Sequence edits in a minibinder against bacterial ApaG

This site on the bacterial protein ApaG asks a binder to cover exposed aromatic and aliphatic side chains on a β-sheet while accommodating the charged residues around them. Shielding nonpolar surface from water is generally favorable, but burying a polar group without a partner is costly. The binder here is a 65-residue miniprotein with two helices.

Target sequence: MTGRAPRPERPRWAFSLQPEPVPAQGGDMSTTTTEGIRITVKPAYWPERSAPESGHYAFMYTVEIANVGNLPAQLRSRHWVITDAHGRIEEVRGEGVVGKQPRLEPGERFEYTSWAMLRTAFGSMRGSYALVRPNGLQFDAQIGEFALTLPNALH

Starting binder sequence: QNDSEDSSSSKEIQRMIIAAANAALDILEAIMDEAMSETDDPEEKEELNDLSYHMKRAIFRAYQV

Backbone model:
């Protein structure tokens, strides 16, 4: 991690409120495959909604859910486990993603962006999506743990 | 192809959700700024800061769906 100044070809952390998906500027991406469902998450720090002097740290994360297997699956629900730097845990559960329960045929994918708030400049997220096969078999696709960090997170 | 149509509809819904969340956050921020300006009591400021955090978090969670 370069850490000091996030100065690649994009010199600003302020990507505006709806820019292209940001590069990995708040943690490294995570990718995990379970039963043919690949979950990729790219986190980013969201300075415009953060207030570090008040202990409010906002992050965005973009999720790609790809069926790289040979059987269809339908996403039913999500479960997130969010941990801050003090070890405090928040769990988020809900049906679907962005108001939908996408059905993924082999080779199809679904992408969305969401956000999280922490009291600390560091934290992590992990979790799972519950999916179902056409024959009714349910399984959880794992979301590999990824860090939520500022680009220069030393205190 | 069918996935792209669903993906397009999902992106529109996502954009609307983000816009609603941003509007709610703007309103909350203005309210909390006013409340903070009306007190010099450090304990009250800490309580308002904690409330602001939980309200922002609630807005984030409400608009993740």
């Amino acid at each position: 991690m370069t850490g000091r100044a996030p100065r690649p070809e994009r010199p600003r952390w302020a990507f505006s409120l709806q820019p292209e998906p940001v590069p990995a500027q708040g943690g490294d991406m995570s990718t995990t495959t379970t039963e043919g469902i690949r979950i990729t998450v790219k986190p980013a720090y969201w300075p415009e909604r953060s207030a570090p002097e008040s202990g409010h740290y906002a992050f965005m994360y973009t999720v790609e859910i790809a069926n790289v297997g040979n059987l269809p699956a339908q996403l039913r629900s999500r479960h997130w486990v969010i941990t801050d730097a003090h070890g405090r845990i928040e769990e988020v559960r809900g049906e679907g993603v962005v108001g939908k329960q996408p059905r993924l045929e082999p080779g199809e994918r679904f992408e969305y962006t969401s956000w999280a708030m922490l009291r600390t400049a560091f934290g992590s997220m992990r979790g799972s999506y519950a999916l179902v096969r056409p024959n009714g078999l349910q399984f959880d696709a794992q979301i590999g743990e990824f860090a939520l960090t500022l680009p220069n997170a030393l205190h | 192809q069918n996935d792209s149509e669903d993906s397009s509809s999902s992106k529109e819904i996502q954009r609307m959700i983000i816009a609603a969340a941003n509007a709610a956050l703007d309103i909350l921020e203005a309210i909390m700024d006013e409340a903070m300006s009306e007190t010099d009591d450090p304990e009250e400021k800490e309580e308002l800061n904690d409330l602001s955090y939980h309200m922002k978090r609630a807005i984030f969670r409400a608009y993740q769906v």

All structures and effects on binding are computed estimates, presumably reasonable, and none is a measured result.

At the start, binder helix 1 runs past target Val98, Trp115 and Arg49, while helix 2 faces target His56, Met117, Arg119 and Glu90. Each mutant is made from and compared with the working design, the best sequence so far. Edited residues always belong to the binder, and target residues are marked as such.

Mutant 1. Were the binder to take on serine in place of Gln14 and leucine in place of Ile18, the predicted result would be essentially no change in binding. In helix 1, Gln14 rests against target Val98 and hydrogen-bonds to the backbone of target Thr113, whereas serine makes no lasting contact. Leu18 keeps target Trp115 and adds target Trp46 as the binder shifts. Gain and loss may offset each other, and neither edit is kept.

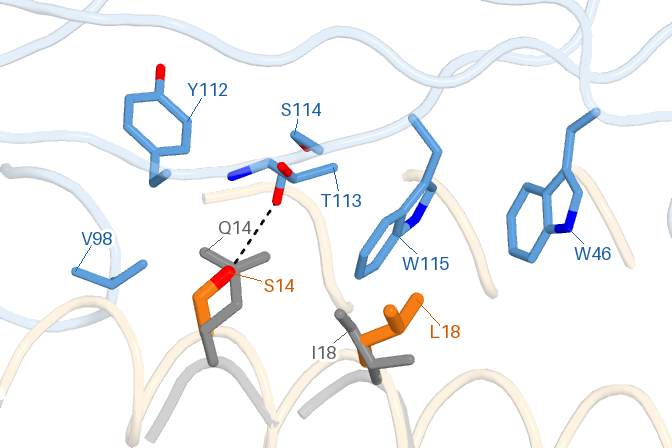
Serine in place of Gln14 and leucine in place of Ile18 near target Trp46, Val98 and Trp115, with old side chains gray, new ones orange and target residues blue. Only one of the repeated predictions is pictured each time, with dashes for its possible hydrogen bonds; the text counts only contacts that most of the models share.

Mutant 2. If threonine alone is put in place of Ile18, predicted binding stays about level. The smaller, more polar side chain loses touch with target Trp115, but the binder moves and its Gln64 meets target Ser114. The isoleucine contact appears dispensable, and the starting sequence remains the working design.

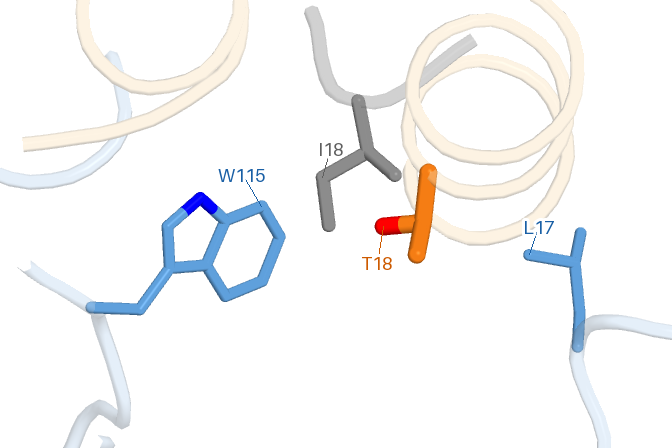
Threonine in place of Ile18, with target Leu17 and Trp115.

Mutant 3. With valine in place of Phe60, modelled binding holds steady. The phenylalanine, in helix 2, lies among target Trp46, Ala58, Trp115, Ala116 and Met117. Valine, in a shifted pose, reaches only target Trp115 and Met117. The contacts do not explain why this costs so little. The edit is not adopted.

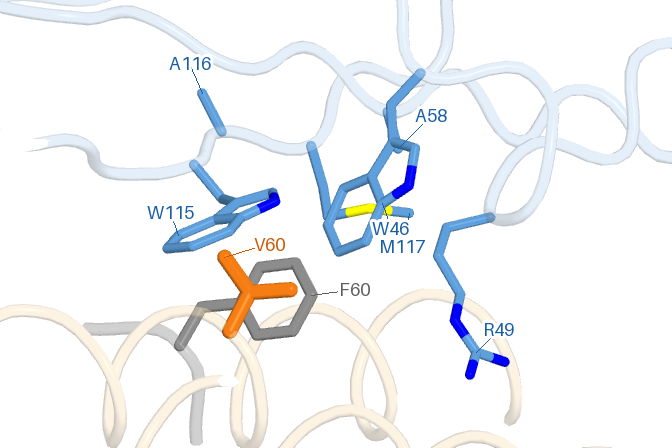
Valine in place of Phe60, with target Trp46, Ala58, Trp115 and Met117.

Mutant 4. With leucine in place of Ile13 and aspartate in place of His54, the target is predicted to be engaged better than by the working design. Neither original residue has a steady partner. As the binder resettles, Leu13 in helix 1 makes a nonpolar contact with target Val98, and Asp54 in helix 2 forms a salt bridge with target Arg119. Either could account for the gain, and both are carried forward.

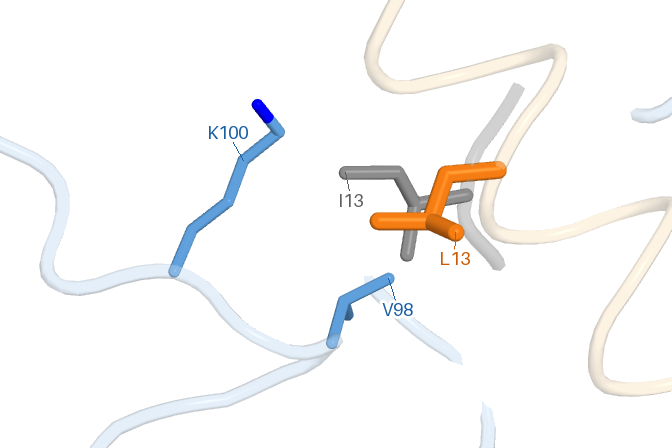
Leucine in place of Ile13, with target Val98 and Lys100.

Mutant 5. Were the binder to carry tyrosine in place of Ser10 and arginine in place of Asp26, the expected result would be weaker binding. Ser10 only grazes target Lys100 and Phe110, while tyrosine lies against both and target Val98. Farther along helix 1, a salt bridge with target Arg49 gives way to neighboring positive charges. Repulsion is a plausible cause, although the tyrosine may share the blame. Both edits are dropped.

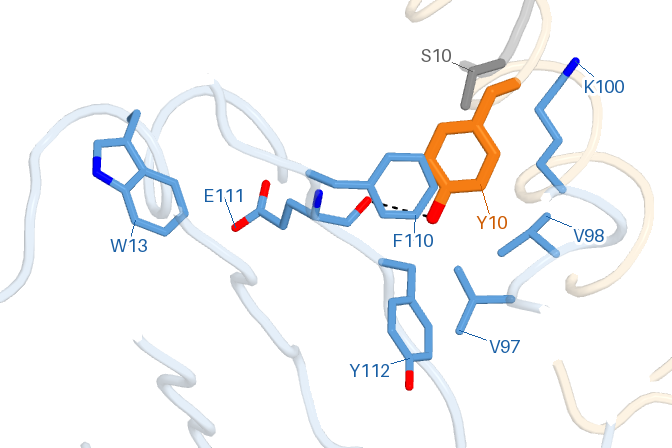
Tyrosine in place of Ser10, with target Val98, Lys100 and Phe110.

Mutant 6. If isoleucine is put in place of Gln14, computed binding goes down. Isoleucine preserves the contacts with target Val98 and Tyr112 but cannot supply the hydrogen bond that glutamine now makes to the backbone of target Glu111. Binder Leu13 also leaves target Val98. Serine was tolerated here in mutant 1, in a different context, so the missing bond may be only part of the cause. Gln14 stays.

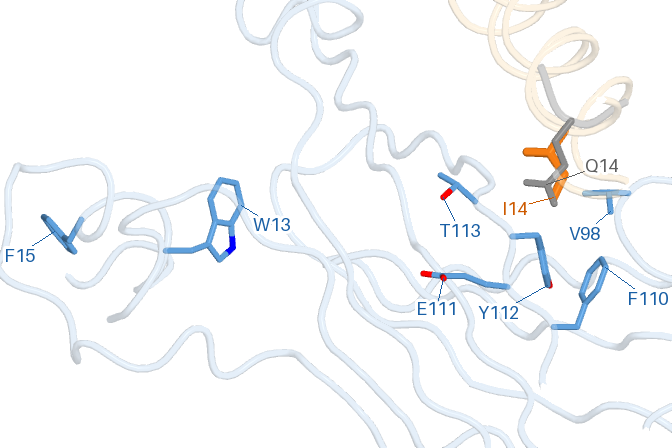
Isoleucine in place of Gln14, with target Val98, Glu111 and Tyr112.

Mutant 7. With alanine in place of Lys11, predicted binding is about the same. Neither side chain has a persistent target contact at this helix 1 position. The salt bridge between binder Asp54 and target Arg119 disappears without evident cost, which suggests that it contributes little. The edit is not kept.

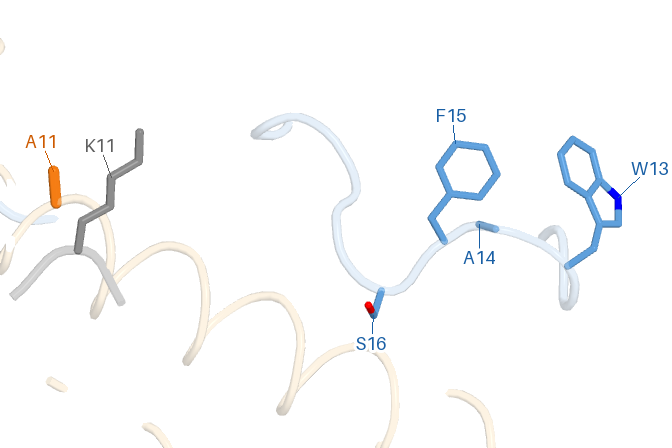
Alanine in place of Lys11, with target Trp13, Ala14, Phe15 and Ser16.

Mutant 8. With aspartate in place of Leu25, the modelled binder engages the target less well than the working design does. Leu25, in helix 1, lies against target Arg49. Aspartate keeps that contact and adds a salt bridge, but binder Lys56 loses target His56, and binder Phe60 trades target Ala58 for target Arg49. The added ion pair apparently does not repay the loss of nonpolar surface and the rearrangement. Leu25 is retained.

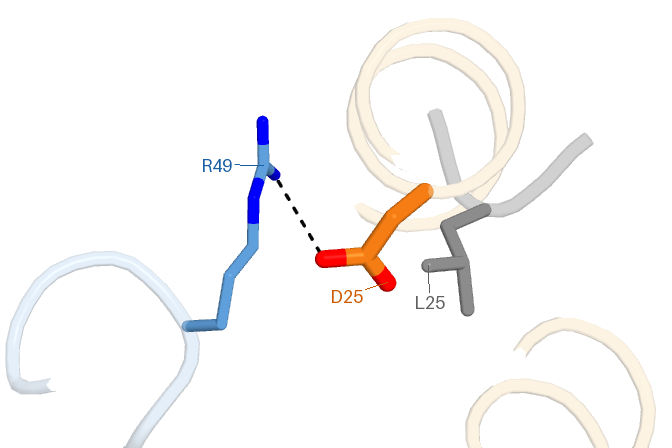
Aspartate in place of Leu25, with target Arg49.

Mutant 9. Were the binder to take on proline in place of Asp26, the predicted result would be a large loss of binding. Proline scarcely reaches target Arg49, and both Asp26's salt bridge and that of binder Glu29 to this arginine vanish as the pose changes. Proline lacks the amide hydrogen needed within a helix, so distortion of helix 1 probably compounds the lost charge. The edit is discarded.

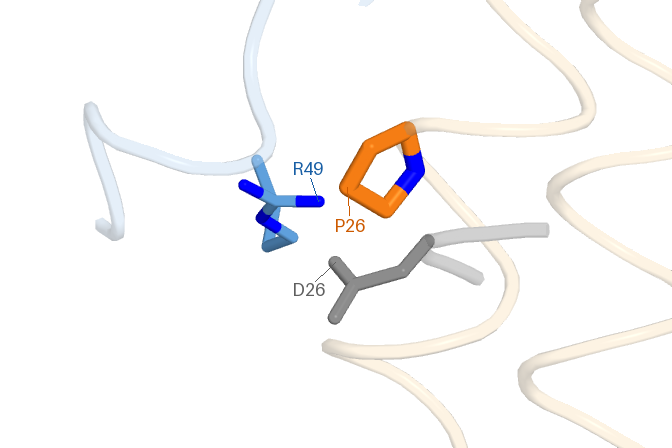
Proline in place of Asp26, with target Arg49.

Mutant 10. If lysine is put in place of Ile18 and serine in place of Arg61, predicted binding falls. Lysine still touches target Trp115, but serine in helix 2 cannot replace the salt bridge from Arg61 to target Glu90. The binder shifts, and its Leu13 parts from target Val98. This mutant alone cannot apportion the loss, and neither edit is kept.

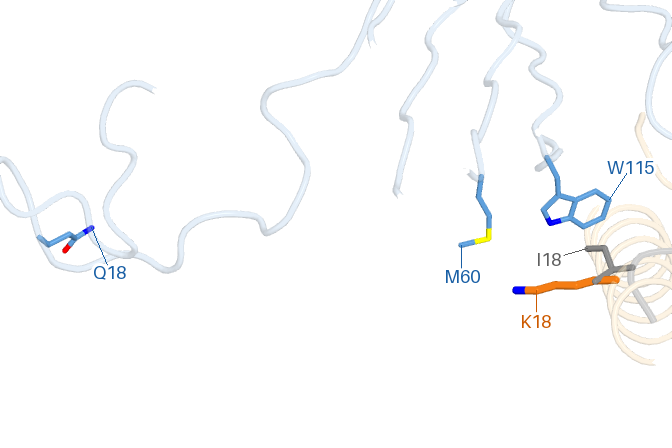
Lysine in place of Ile18, with target Gln18, Met60 and Trp115.

Mutant 11. With histidine in place of Asn49 and isoleucine in place of Arg61, modelled binding weakens sharply. The amide of Asn49, in helix 2, hydrogen-bonds to target His56 and the backbone of target Ser54. Histidine bonds to the side chain of target Ser54 instead and holds target His56 only through a backbone hydrogen bond. Isoleucine forfeits the salt bridge with target Glu90. Both disruptions may contribute, and both edits are dropped.

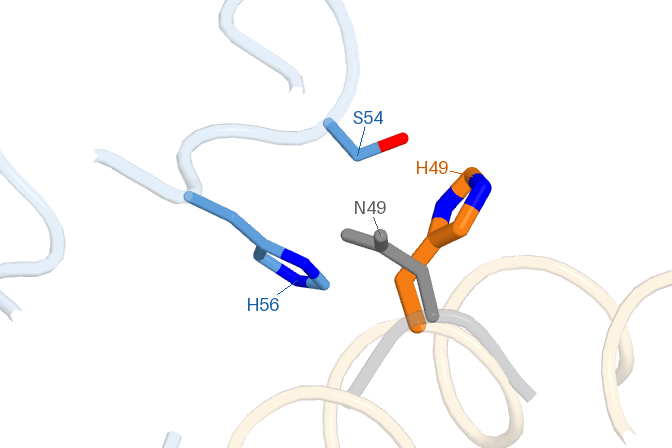
Histidine in place of Asn49, with target Ser54 and His56.

Mutant 12. With threonine in place of Ile18 and glutamate in place of Leu25, the target is predicted to be engaged far less well than by the working design. Glu25 adds a salt bridge with target Arg49, but the binder is displaced. Position 18 moves from target Trp115 to target Leu17, and binder Leu13 and Gln14 both lose target Val98. Mutants 2 and 8 make the acid the likelier cause, though the edits may interact. Neither is adopted.

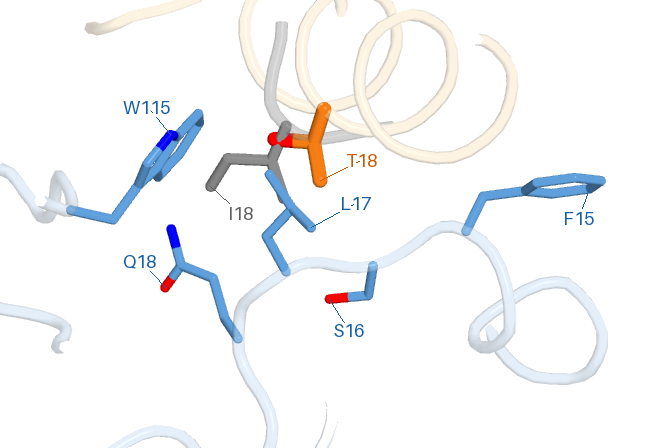
Threonine in place of Ile18, with target Phe15, Leu17 and Trp115.

Mutant 13. Were the binder to carry aspartate in place of Asn49, the expected result would be a decline in binding. Aspartate still hydrogen-bonds to target Ser54 and His56, and it takes over target Arg119 from binder Asp54. However, the backbone hydrogen bonds and close packing at this target loop are lost, plausibly because a carboxylate cannot donate a hydrogen bond as an amide can. Asn49 stays.

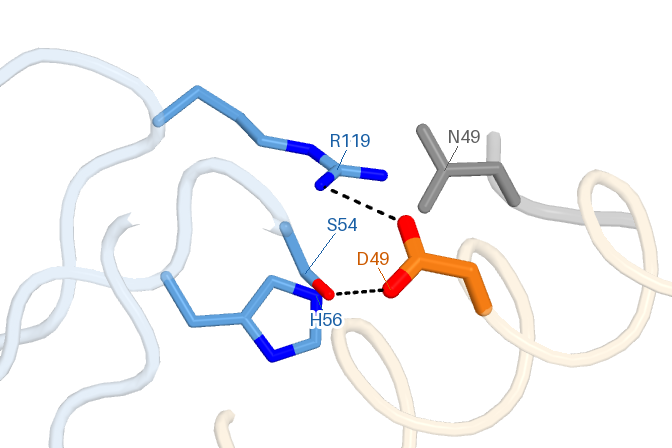
Aspartate in place of Asn49, with target Ser54, His56 and Arg119.

Mutant 14. If serine alone is put in place of Arg61, computed binding goes down. The short, neutral side chain gives up the salt bridge with target Glu90, and the binder shifts. This isolates a cost of removing Arg61, which could suffice to explain mutant 10 and probably contributes to mutant 11. The working design is unchanged.

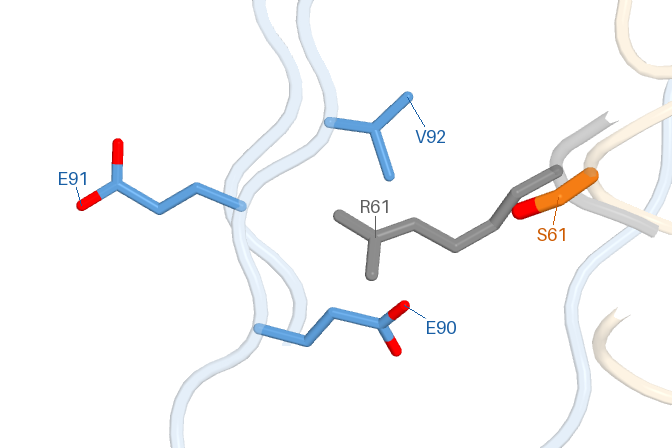
Serine in place of Arg61, with target Glu90, Glu91 and Val92.

Mutant 15. With methionine in place of Ala21, predicted binding improves. Alanine, in helix 1, touches only target Trp115, whereas the long, flexible methionine also reaches target Trp46. Binder Ile17 joins the packing against target Trp115. Fuller coverage of the aromatic rings is the likely benefit, and it comes despite loss of the bridge from binder Asp54 to target Arg119. Met21 is carried forward.

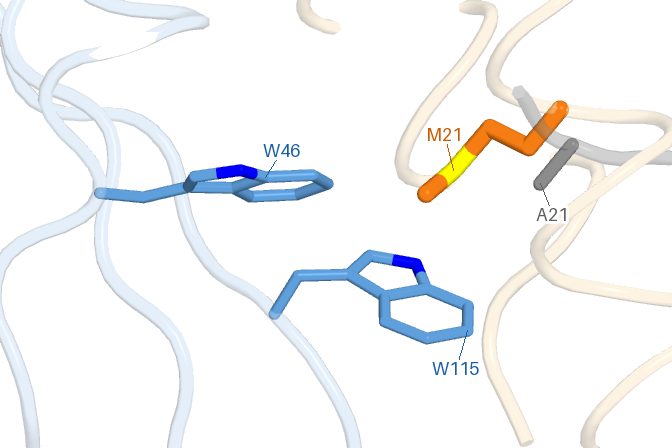
Methionine in place of Ala21, with target Trp46 and Trp115.

Mutant 16. With alanine in place of Ser10, the modelled binder engages the target better than the working design does. Ser10 by now lies against target Val98, Lys100 and Phe110, while alanine touches only the phenylalanine, so the contacts alone do not explain the gain. Alanine may help by favoring the helix or by removing a hydroxyl from largely nonpolar surroundings. Ala10 joins the working design.

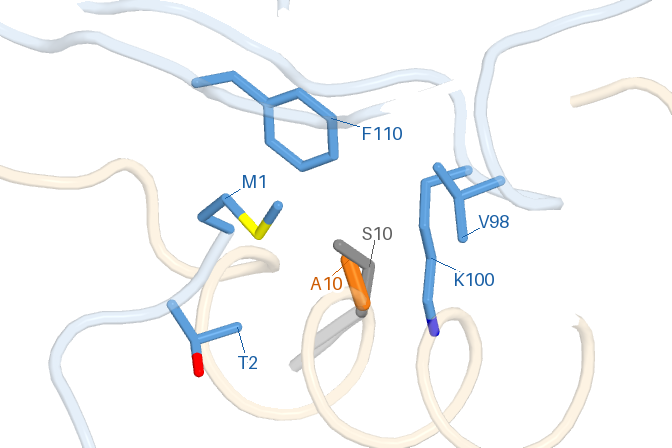
Alanine in place of Ser10, with the old binder laid onto the new pose beside target Val98, Lys100 and Phe110.

Mutant 17. Were the binder to take on glutamate in place of Arg15 and methionine in place of Ile18, the predicted result would be little change in binding. Position 15 in helix 1 has no stable target partner with either charge, and methionine meets target Trp115 as isoleucine does. Losses elsewhere, including the packing of binder Lys56 against target His56, have no evident net cost. Neither edit is kept.

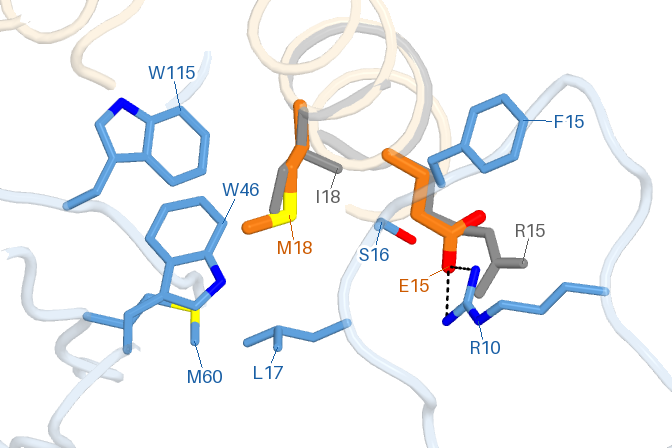
Glutamate in place of Arg15 and methionine in place of Ile18, with target Arg10, Leu17, Trp46 and Trp115.

Mutant 18. If glutamine is put in place of Asn2 and tryptophan in place of Tyr53, predicted binding stays put. Position 2, in the N-terminal loop, pairs backbone to backbone with target Gly107 and Arg109, which either residue can do. In helix 2, tryptophan covers target His56, Met117, Leu118 and Arg119 as tyrosine does, but lacks its hydrogen bonds to the target backbone. Ring packing may therefore matter more than those bonds. The edits are not adopted.

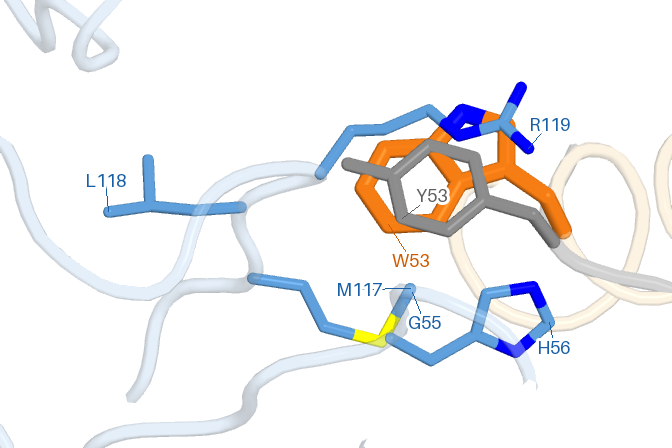
Tryptophan in place of Tyr53, with target His56, Met117, Leu118 and Arg119.

Mutant 19. With glutamine in place of Asn2 and threonine in place of Ile18, modelled binding holds steady. The backbone pairing with target Gly107 and Arg109 again survives, and this time threonine stays against target Trp115. Both positions appear tolerant, and the working design stands.

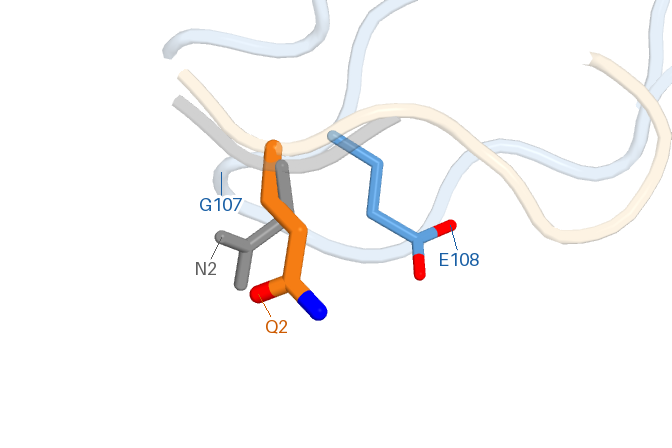
Glutamine in place of Asn2, with target Gly107 and Glu108.

The best design overall is mutant 16, which carries alanine in place of Ser10, leucine in place of Ile13, methionine in place of Ala21 and aspartate in place of His54. It is predicted to bind far better than the starting design, and its interface is modelled with confidence.

Final binder sequence: QNDSEDSSSAKELQRMIIAAMNAALDILEAIMDEAMSETDDPEEKEELNDLSYDMKRAIFRAYQV

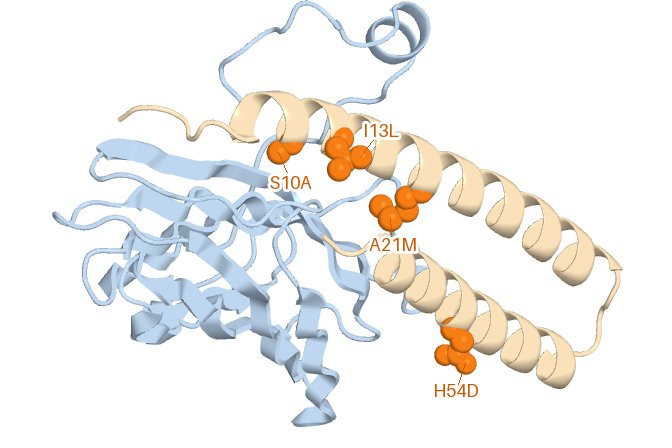
The final complex, with the target pale blue, the binder pale orange and side chains that differ from the start as orange spheres.

On helix 1, the predictions favor nonpolar side chains sized to their sites: a small alanine at position 10 against target Phe110, and a long methionine at 21 across target Trp46 and Trp115. Leu13 beside target Val98 fits this pattern, though its benefit is seen only together with Asp54. Glutamine is preferred to isoleucine at 14. Around target Arg49, the favored arrangement is leucine at 25 with acids at 26 and 29, the last supported only by its contacts.

On helix 2, the predictions favor a neutral amide at 49 for target Ser54 and His56, and arginine at 61 for target Glu90. Either tyrosine or tryptophan serves at 53. Binder Phe60 sits in the nonpolar center of the site, although valine is tolerated there in the starting design. Positions 2, 11, 15 and 18 also allow some variation.

The changes predicted to harm binding are proline at 26, acids at 25 or 49, removal of Arg61 and, less certainly, a positive charge facing target Arg49. A new salt bridge is not in itself favored when it comes at the expense of existing packing and hydrogen bonds.